# Fitting a minibinder to a Halobacteriovorax peptidase

The chemical problem at this site is how to cover an exposed, largely hydrophobic helix while accommodating the lysines and arginines around it. The target is a peptidase S24/S26A/S26B/S26C domain-containing protein from Halobacteriovorax marinus, and the binder has 68 residues. All structures and effects described here come from computation, not measurement.

Target sequence: MNIQNNEIDLGMAKKLLSSKGEFEINILSNSMSPLFKKGDRLKIIEVKEDLKRYDIIVFLRDGKFVVHYIWRINGVSKKSFITRSLENPHEDELPVQKSEVLGILKDVQLSMSKKIYLSLRYGI

Starting binder: MADLFASGEPSEEDRREFRRVLLRVIRRFAAEYGLSDEEVEELFEELAERFFRLMVELVREEVRRARQ

Co-folded model of the target and the binder:
């Protein structure tokens, strides 16, 4: 199943992901370019382990799915995630709550060298 | 604003400081991902000059924009 630029129901998407194990989304912006770009089709899987820095998550914001990477994790038991895109020199403005996360990308991840570069450029 | 690259040409001190900071970053990754000391050294040697050049270019671009 493919979720695109229509109104998005997170609950429905989570149920479909749980039942199918994975599904594709169309990328709607270039915010993670050159890792992926507008028009790419990427597979999403459920979050099965604790999320960590640099995981690329798919989350709901303003009625749309956003695909950015985790920059910082706040909290101990009720975690929230500060995210970044690759094109924006600033952190995303609003923390992501765990309840807003649909899943993670299946076959796309930041390389170790890219993670090191980002830590060097934007801080440890 | 008075960064290491204000003249647009990096000094040997700038290079040394950058390499020190890079190694610190790599060692933090090594602790998280379980890299050996040998893997850390290989990664450092692979990345040091390449990342130094990238950082120099980023600083030069920012200085150029600020001089408008």
């Amino acid at each position: 199943m493919n979720i695109q630029n229509n109104e998005i129901d997170l609950g429905m998407a989570k149920k479909l992901l749980s039942s199918k194990g994975e599904f594709e989304i169309n990328i709607l912006s270039n915010s993670m370019s050159p890792l992926f770009k507008k028009g790419d089709r990427l597979k999403i899987i459920e979050v099965k382990e604790d999320l960590k820095r640099y995981d690329i998550i798919v989350f709901l914001r303003d009625g749309k799915f956003v695909v950015h990477y985790i920059w910082r994790i706040n909290g101990v038991s009720k975690k929230s995630f500060i995210t970044r895109s690759l094109e924006n020199p600033h952190e995303d403005e609003l923390p992501v709550q765990k309840s807003e996360v649909l899943g993670i990308l299946k076959d796309v991840q930041l390389s170790m060298s890219k993670k090191i570069y980002l830590s060097l450029r934007y801080g440890i | 604003m008075a960064d290491l690259f204000a003249s647009g040409e990096p000094s040997e001190e700038d290079r040394r400081e950058f390499r020190r900071v890079l190694l610190r970053v790599i060692r933090r990754f090594a602790a998280e991902y379980g890299l050996s000391d040998e893997e850390v050294e290989e990664l450092f040697e692979e990345l040091a000059e390449r990342f130094f050049r990238l950082m120099v270019e980023l600083v030069r671009e920012e200085v150029r924009r600020a001089r408008q």

The target helix presents M112, S113, K115, I116, Y117, S119, L120 and R121, with I124 just beyond. Nearby are the target's loop residues K52 and R53 and strand residue Y54. The binder faces them with two helices joined by a loop. Edits always refer to the binder, and each variant is built on, and compared with, the best design so far.

## F29L+L43Y

Binder F29, in helix 1, rests against target Y54, K115 and I116, while L43 in helix 2 touches only I116. Introduce F29L+L43Y and what you get is a large predicted improvement in binding.

Both new side chains keep the old partners and add target M112. Elsewhere, binder V25 picks up target S119 and L120, and binder Y33 reaches K52. Trimming one side chain while enlarging the other may let the helices settle more snugly, though neither edit can take the credit alone. Both carry forward.

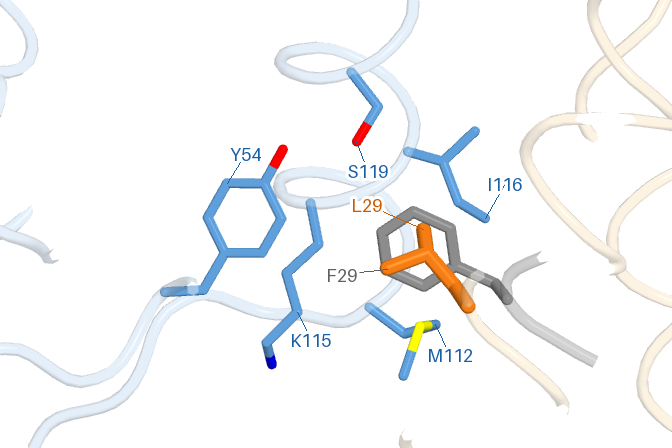
F29L beside target Y54, M112, K115 and I116, with the old side chain gray, the new one orange and target residues blue. Here and below, any dashes link polar atoms that lie close in one sampled model; the discussion ignores those that don't recur across predictions.

## V21A+F51R+L54M+L58I

Binder V21 grazes target L120. In helix 2, F51 covers target I116, Y117 and L120, L54 meets Y117, and L58 meets Y117 and R121. Modeling suggests that, with these edits, the binder loses much of its affinity.

A21 still grazes L120, but R51 keeps only Y117, M54 has no stable partner and I58 just brushes Y117. Binder L47 also loses target S113. Replacing a ring with a charge over hydrophobic surface is a plausible cause. The edits are dropped.

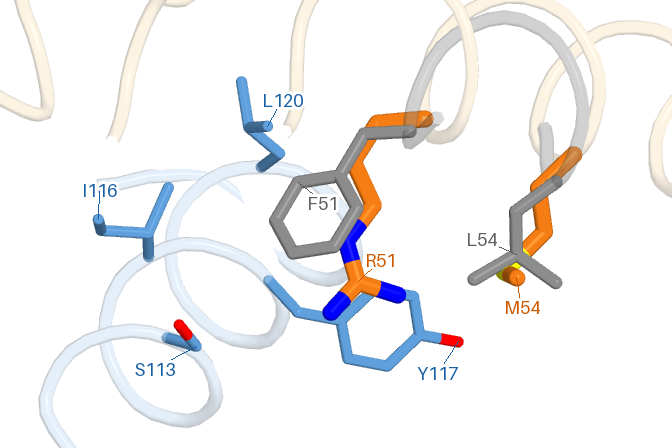
F51R and L54M near target I116, Y117 and L120.

## I26L+Y33V

Binder I26 leans on target I116. Y33 lies against target K52, M112 and K115 and hydrogen-bonds to the backbone of R53. The short version for I26L+Y33V: binding is predicted to be much worse.

The model cannot place this variant reliably, so its contacts are unknown. Valine has neither tyrosine's reach nor its hydroxyl, which could matter, as could the reshaping at position 26. Neither edit is kept.

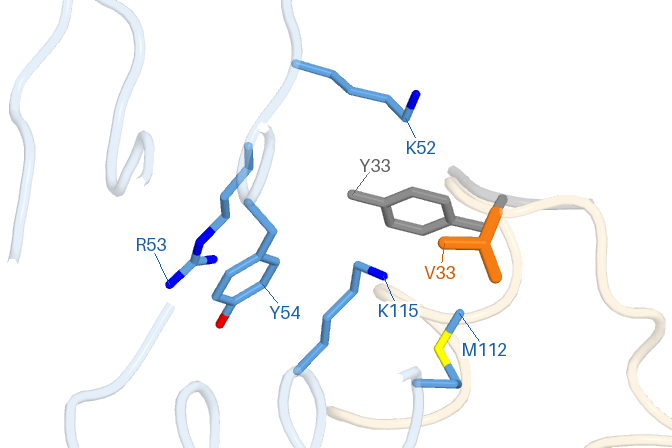
Y33V, overlaid on the earlier design's pose, near target K52, R53, M112 and K115.

## Y43I+L47M

In helix 2, Y43 covers target M112 and I116, and L47 sits against S113 and I116. Were the binder to take on Y43I+L47M, the expected result would be a large loss of binding.

M47 keeps both partners, but I43 only skims its two, and binder V25 loses target L120. The shorter, branched isoleucine probably leaves space that the ring filled. Y43 and L47 stay.

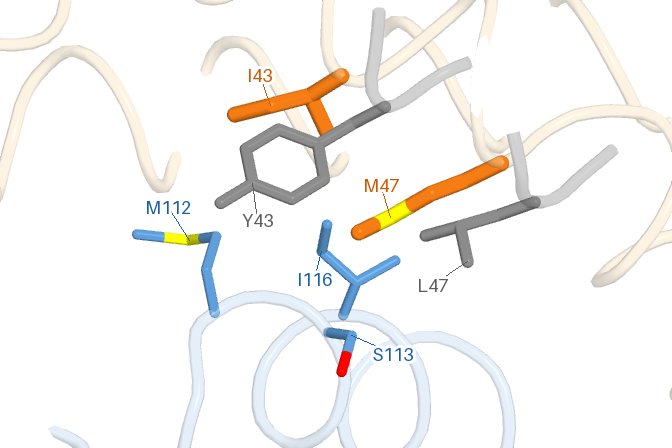
Y43I and L47M beside target M112, S113 and I116.

## L22K+R28H+L29M+E32H

Along helix 1, L22 contacts target L120, R28 contacts I124, and L29 nestles among Y54, M112, K115 and I116. Binder E32 lightly touches target K52 and R53. Introduce these edits and predicted binding falls steeply.

No dependable pose emerges. Putting lysine beside a hydrophobic residue and removing an acid near basic ones could both hurt, and the set is discarded.

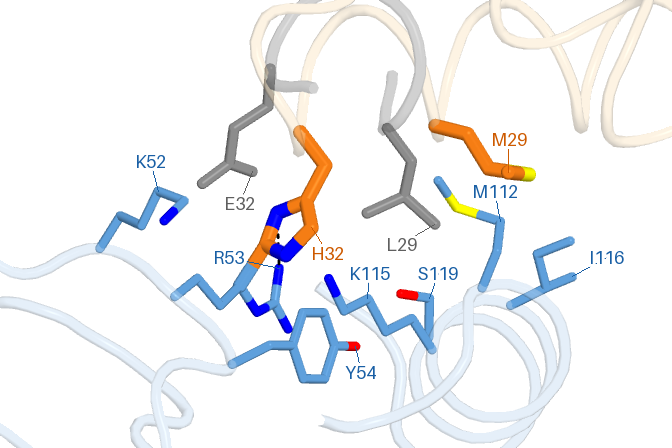
L29M and E32H near target K52, R53, Y54, M112 and I116.

## F18V+L29V+E32Y+E62Y

Binder F18 rests on target L120, L29 fills the space by Y54 and I116, and E32 brushes K52 and R53. Binder E62 has no regular partner. Modeling suggests a sharp loss of affinity upon these edits.

The docking is uncertain. Two valines mean less hydrophobic bulk and a weaker tendency to form helix, either of which might contribute. Nothing carries forward.

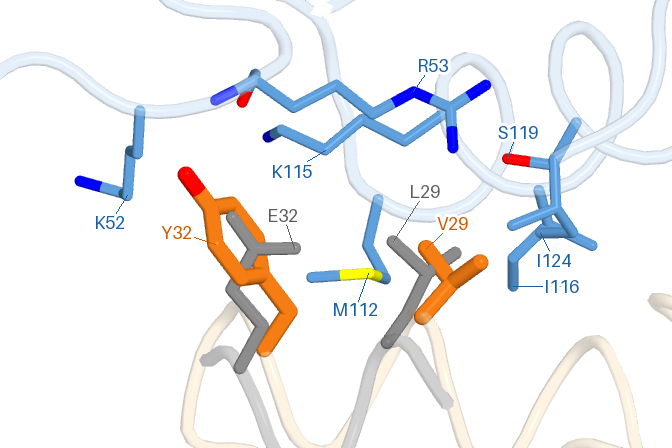
L29V and E32Y, superimposed on the earlier design's pose, near target K52, R53, K115 and I116.

## L29I+E32Q+F51H+L54R

Binder L29 and F51 both contact target I116, E32 borders K52 and R53, and L54 touches Y117. The short version for this set: binding is predicted to be far weaker.

The complex is too uncertain to read. Histidine and arginine make the hydrophobic face of helix 2 more polar, which may be costly, though the helix 1 edits could matter too. All are set aside.

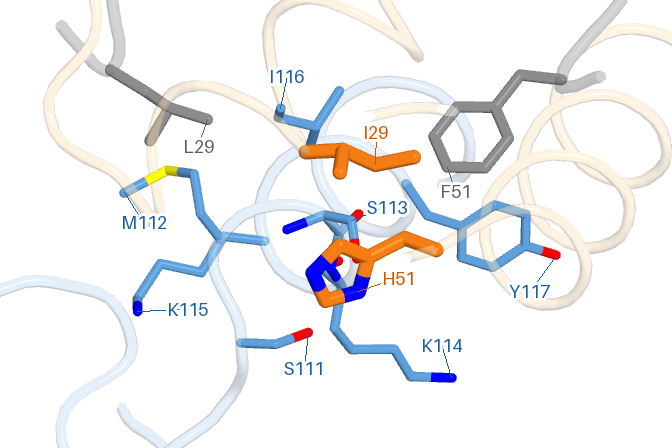
L29I and F51H, laid onto the earlier design's pose, by target M112, K115, I116 and Y117.

## F18W+Y33E+L35M+L58M

Binder F18 meets target L120, Y33 bonds to the R53 backbone, loop residue L35 touches M112, and L58 touches Y117 and R121. Were the binder to take on these edits, modeled binding would drop heavily.

There is no trustworthy pose to explain why. Glutamate might seem to suit the neighboring lysines, but it gives up tyrosine's broad packing surface. The edits are not retained.

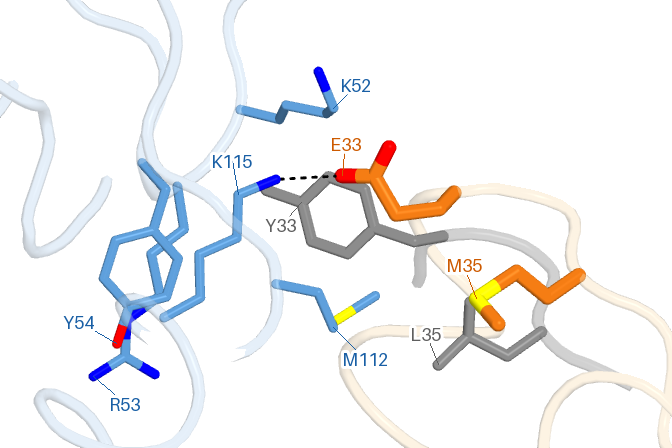
Y33E and L35M beside target K52, R53, M112 and K115.

## R28W+L47Q

Binder R28 lies against target I124, and L47 against S113 and I116. Introduce R28W+L47Q and what you get is a large computed decline in binding.

W28 keeps I124 and adds target R53, but Q47 makes no lasting contact, and binder V25 loses L120. A contact gained at the edge apparently cannot offset lost hydrophobic packing at the center. The pair is dropped.

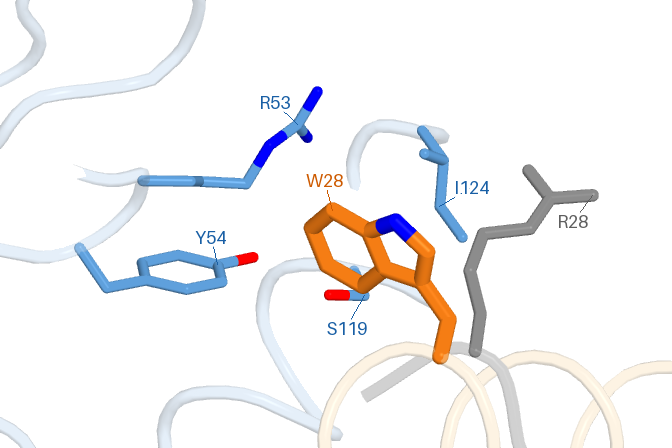
R28W near target R53, Y54, S119 and I124.

## E32Q+L54Y

Binder E32 sits at the fringe of target K52 and R53, while L54 contacts Y117. Modeling suggests that, upon E32Q+L54Y, the binder loses a great deal of affinity.

Its position becomes uncertain. Tyrosine may be too bulky here, or the charge on E32 may matter more than its light contact implies, since electrostatic attraction acts at a distance. Neither edit stays.

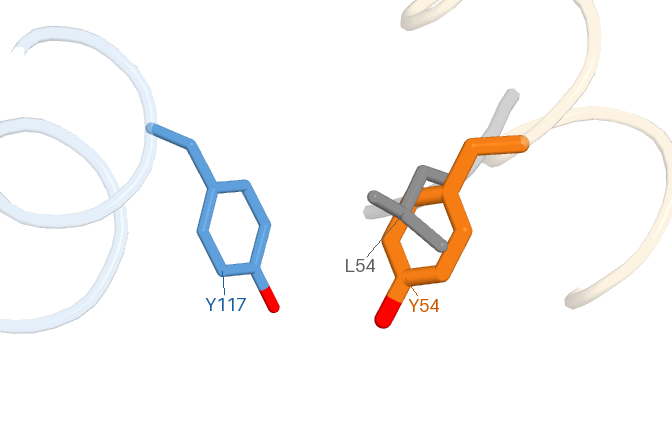
L54Y next to target Y117.

## E32K+Y43H+F51Y+E62F

Binder E32 is near target K52 and R53, Y43 covers M112 and I116, and F51 spans I116, Y117 and L120. Binder E62 makes no consistent contact. The short version: expect much worse binding, according to the prediction.

The model finds no convincing arrangement. Lysine could repel the basic target loop, while both ring swaps add polarity over hydrophobic surface. The set is discarded.

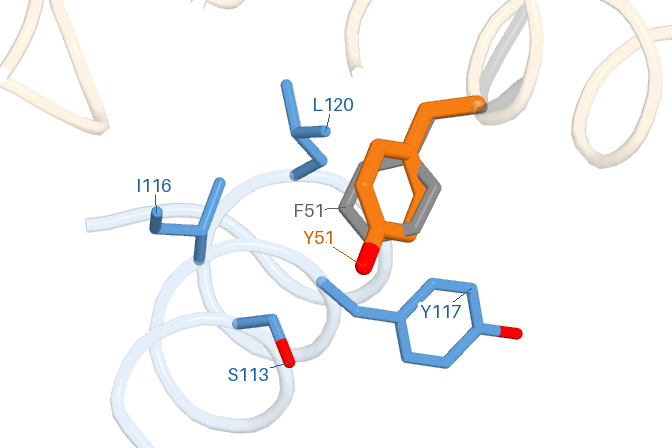
F51Y, overlaid on the earlier design's pose, near target I116, Y117 and L120.

## F18N+Y33F+L54Y+L58A

Binder F18 touches target L120, Y33 hydrogen-bonds to the R53 backbone, and L54 and L58 share Y117. Were the binder to take on these edits, a major loss of binding would be expected.

No reliable placement results. Y33F removes the hydroxyl, but F18N and L58A also strip away hydrophobic surface, so this does not isolate the hydrogen bond's value. None is kept.

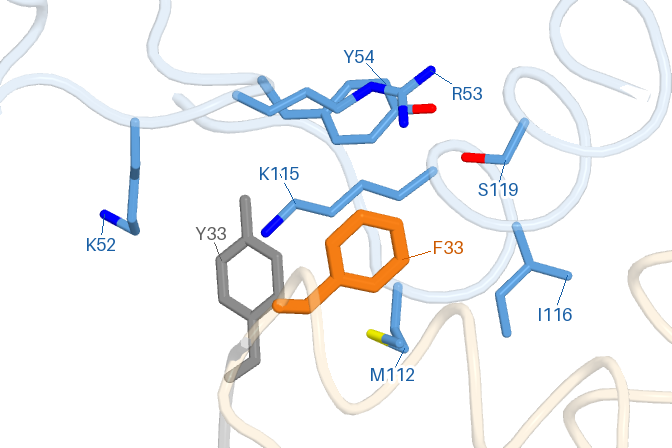
Y33F among target K52, R53, Y54, M112 and K115.

## E32N+F51W

Binder E32 skims target K52 and R53, and F51 lies across I116, Y117 and L120. Introduce E32N+F51W and what you get is far poorer predicted binding.

The binding mode is unresolved. Tryptophan may overfill the space that phenylalanine occupies, but the acid at position 32 disappears as well. Both edits are dropped.

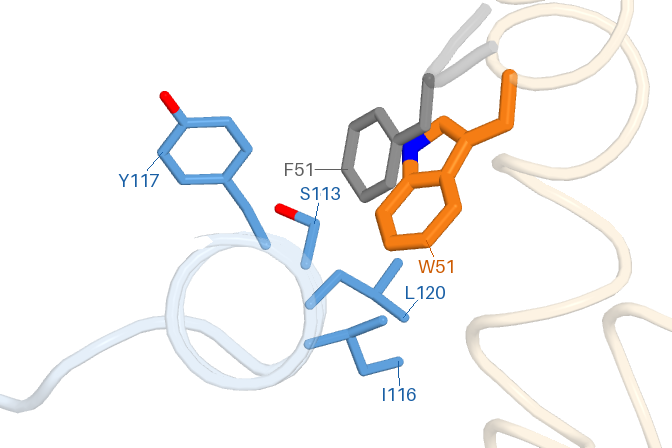
F51W beside target I116, Y117 and L120.

## Y33A+L35I+L47M+E62D

Binder Y33 and L35 both contact target M112, with Y33 also reaching K52, R53 and K115. Binder L47 meets S113 and I116, while E62 has no steady partner. Modeling suggests that these edits sharply reduce affinity.

The pose is again doubtful. Cutting tyrosine back to alanine is the most drastic change and a reasonable suspect. The best design so far stands.

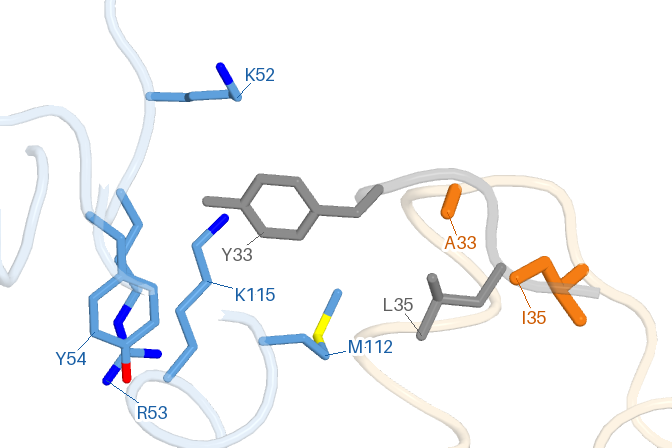
Y33A and L35I near target K52, R53, M112 and K115.

## V25T+A31E+E32D+M55F

Binder V25 contacts target I116, S119 and L120, A31 has no stable partner, and E32 brushes K52 and R53. In helix 2, M55 grazes target L120 and R121. The short version for this set: binding is predicted to improve.

F55 now sits firmly against L120. T25 touches its partners only lightly, E31 stays free and D32 just reaches K52. Binder L22 and R28 lose their packing against target L120 and I124, respectively. The new ring and extra negative charge may outweigh those losses, but the contacts alone do not explain the gain. All these edits carry forward.

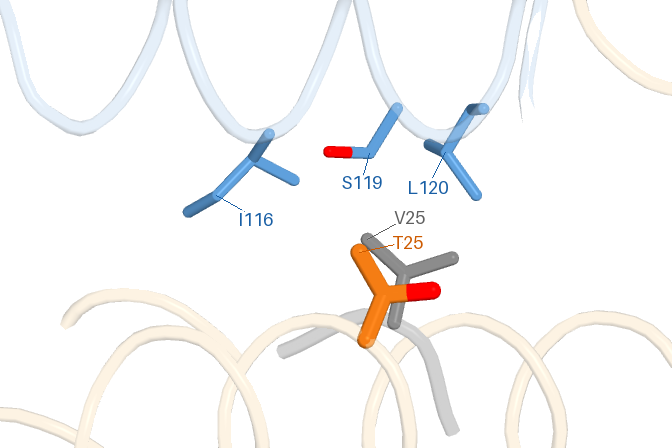
V25T beside target I116, S119 and L120.

## Y33E+E41D+L47I+L58D

Binder Y33 lies along target K52, M112 and K115 and bonds to the R53 backbone. Binder E41 has no regular contact, L47 meets target I116, and L58 meets R121. Were the binder to take on these edits, the predicted result would be a large loss of binding.

E33 keeps M112 and forms a salt bridge with K115, D58 hydrogen-bonds to Y117, and D41 remains unengaged. However, I47 only grazes I116, binder F51 loses L120, and binder L54 loses Y117. The new polar bonds seem a poor trade for that packing, and the edits are dropped.

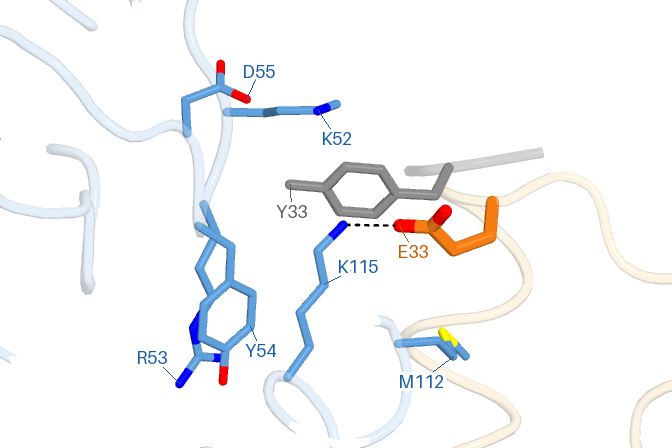
Y33E near target K52, R53, M112 and K115.

## I26Y+E46K+L47Q+F55Y

Binder I26 and L47 both press against target I116, F55 rests on L120, and E46 has no consistent partner. Introduce these edits and what you get is a steep decline in modeled binding.

The model cannot settle on a pose. Crowding at position 26 or added polarity at 47 and 55 could be responsible. None carries forward.

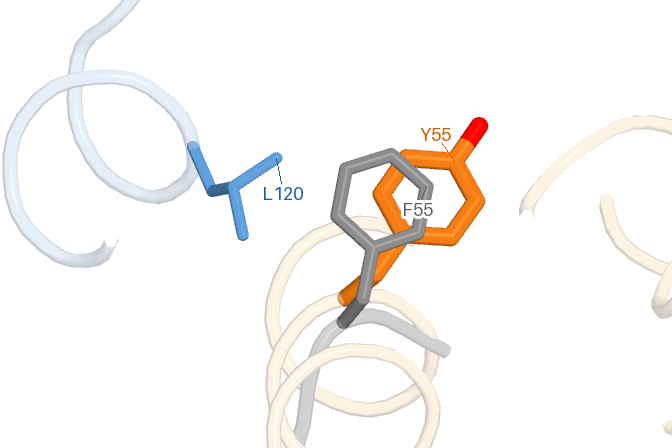
F55Y, superimposed on the earlier design's pose, beside target L120.

## What this target wants from a binder

The best design overall is the starting binder with V25T+F29L+A31E+E32D+L43Y+M55F. It is predicted to bind far better than the start, with a confidently modeled interface.

Final binder: MADLFASGEPSEEDRREFRRVLLRTIRRLAEDYGLSDEEVEEYFEELAERFFRLFVELVREEVRRARQ

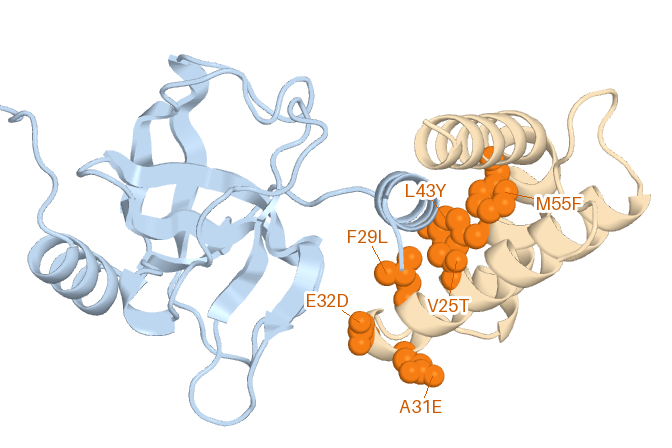
The final complex, with the target pale blue, the binder pale orange and side chains that differ from the start as orange spheres.

The predictions favor close hydrophobic cover of the target helix. Binder I26, L29, Y43, L47 and F51 surround target I116, while L29, L35 and Y43 also enclose M112. Farther along, phenylalanines at binder positions 51 and 55 cover target L120, and leucines at 54 and 58 meet Y117 and R121, respectively.

At the basic edge, they favor tyrosine at binder position 33, which combines packing with a hydrogen bond to the target R53 backbone. An acid at binder position 32 also looks useful: every variant without one loses its reliable pose, whereas the aspartate variant keeps it.

The changes to avoid appear to be polar or charged replacements at binder positions 47 and 51, removal of Y33, and trading packing for new polar bonds. Shape seems to matter too, since variants with even similar side chains at 47 or 51 fare poorly. Every edit comes with others, so these preferences remain inferences from combinations.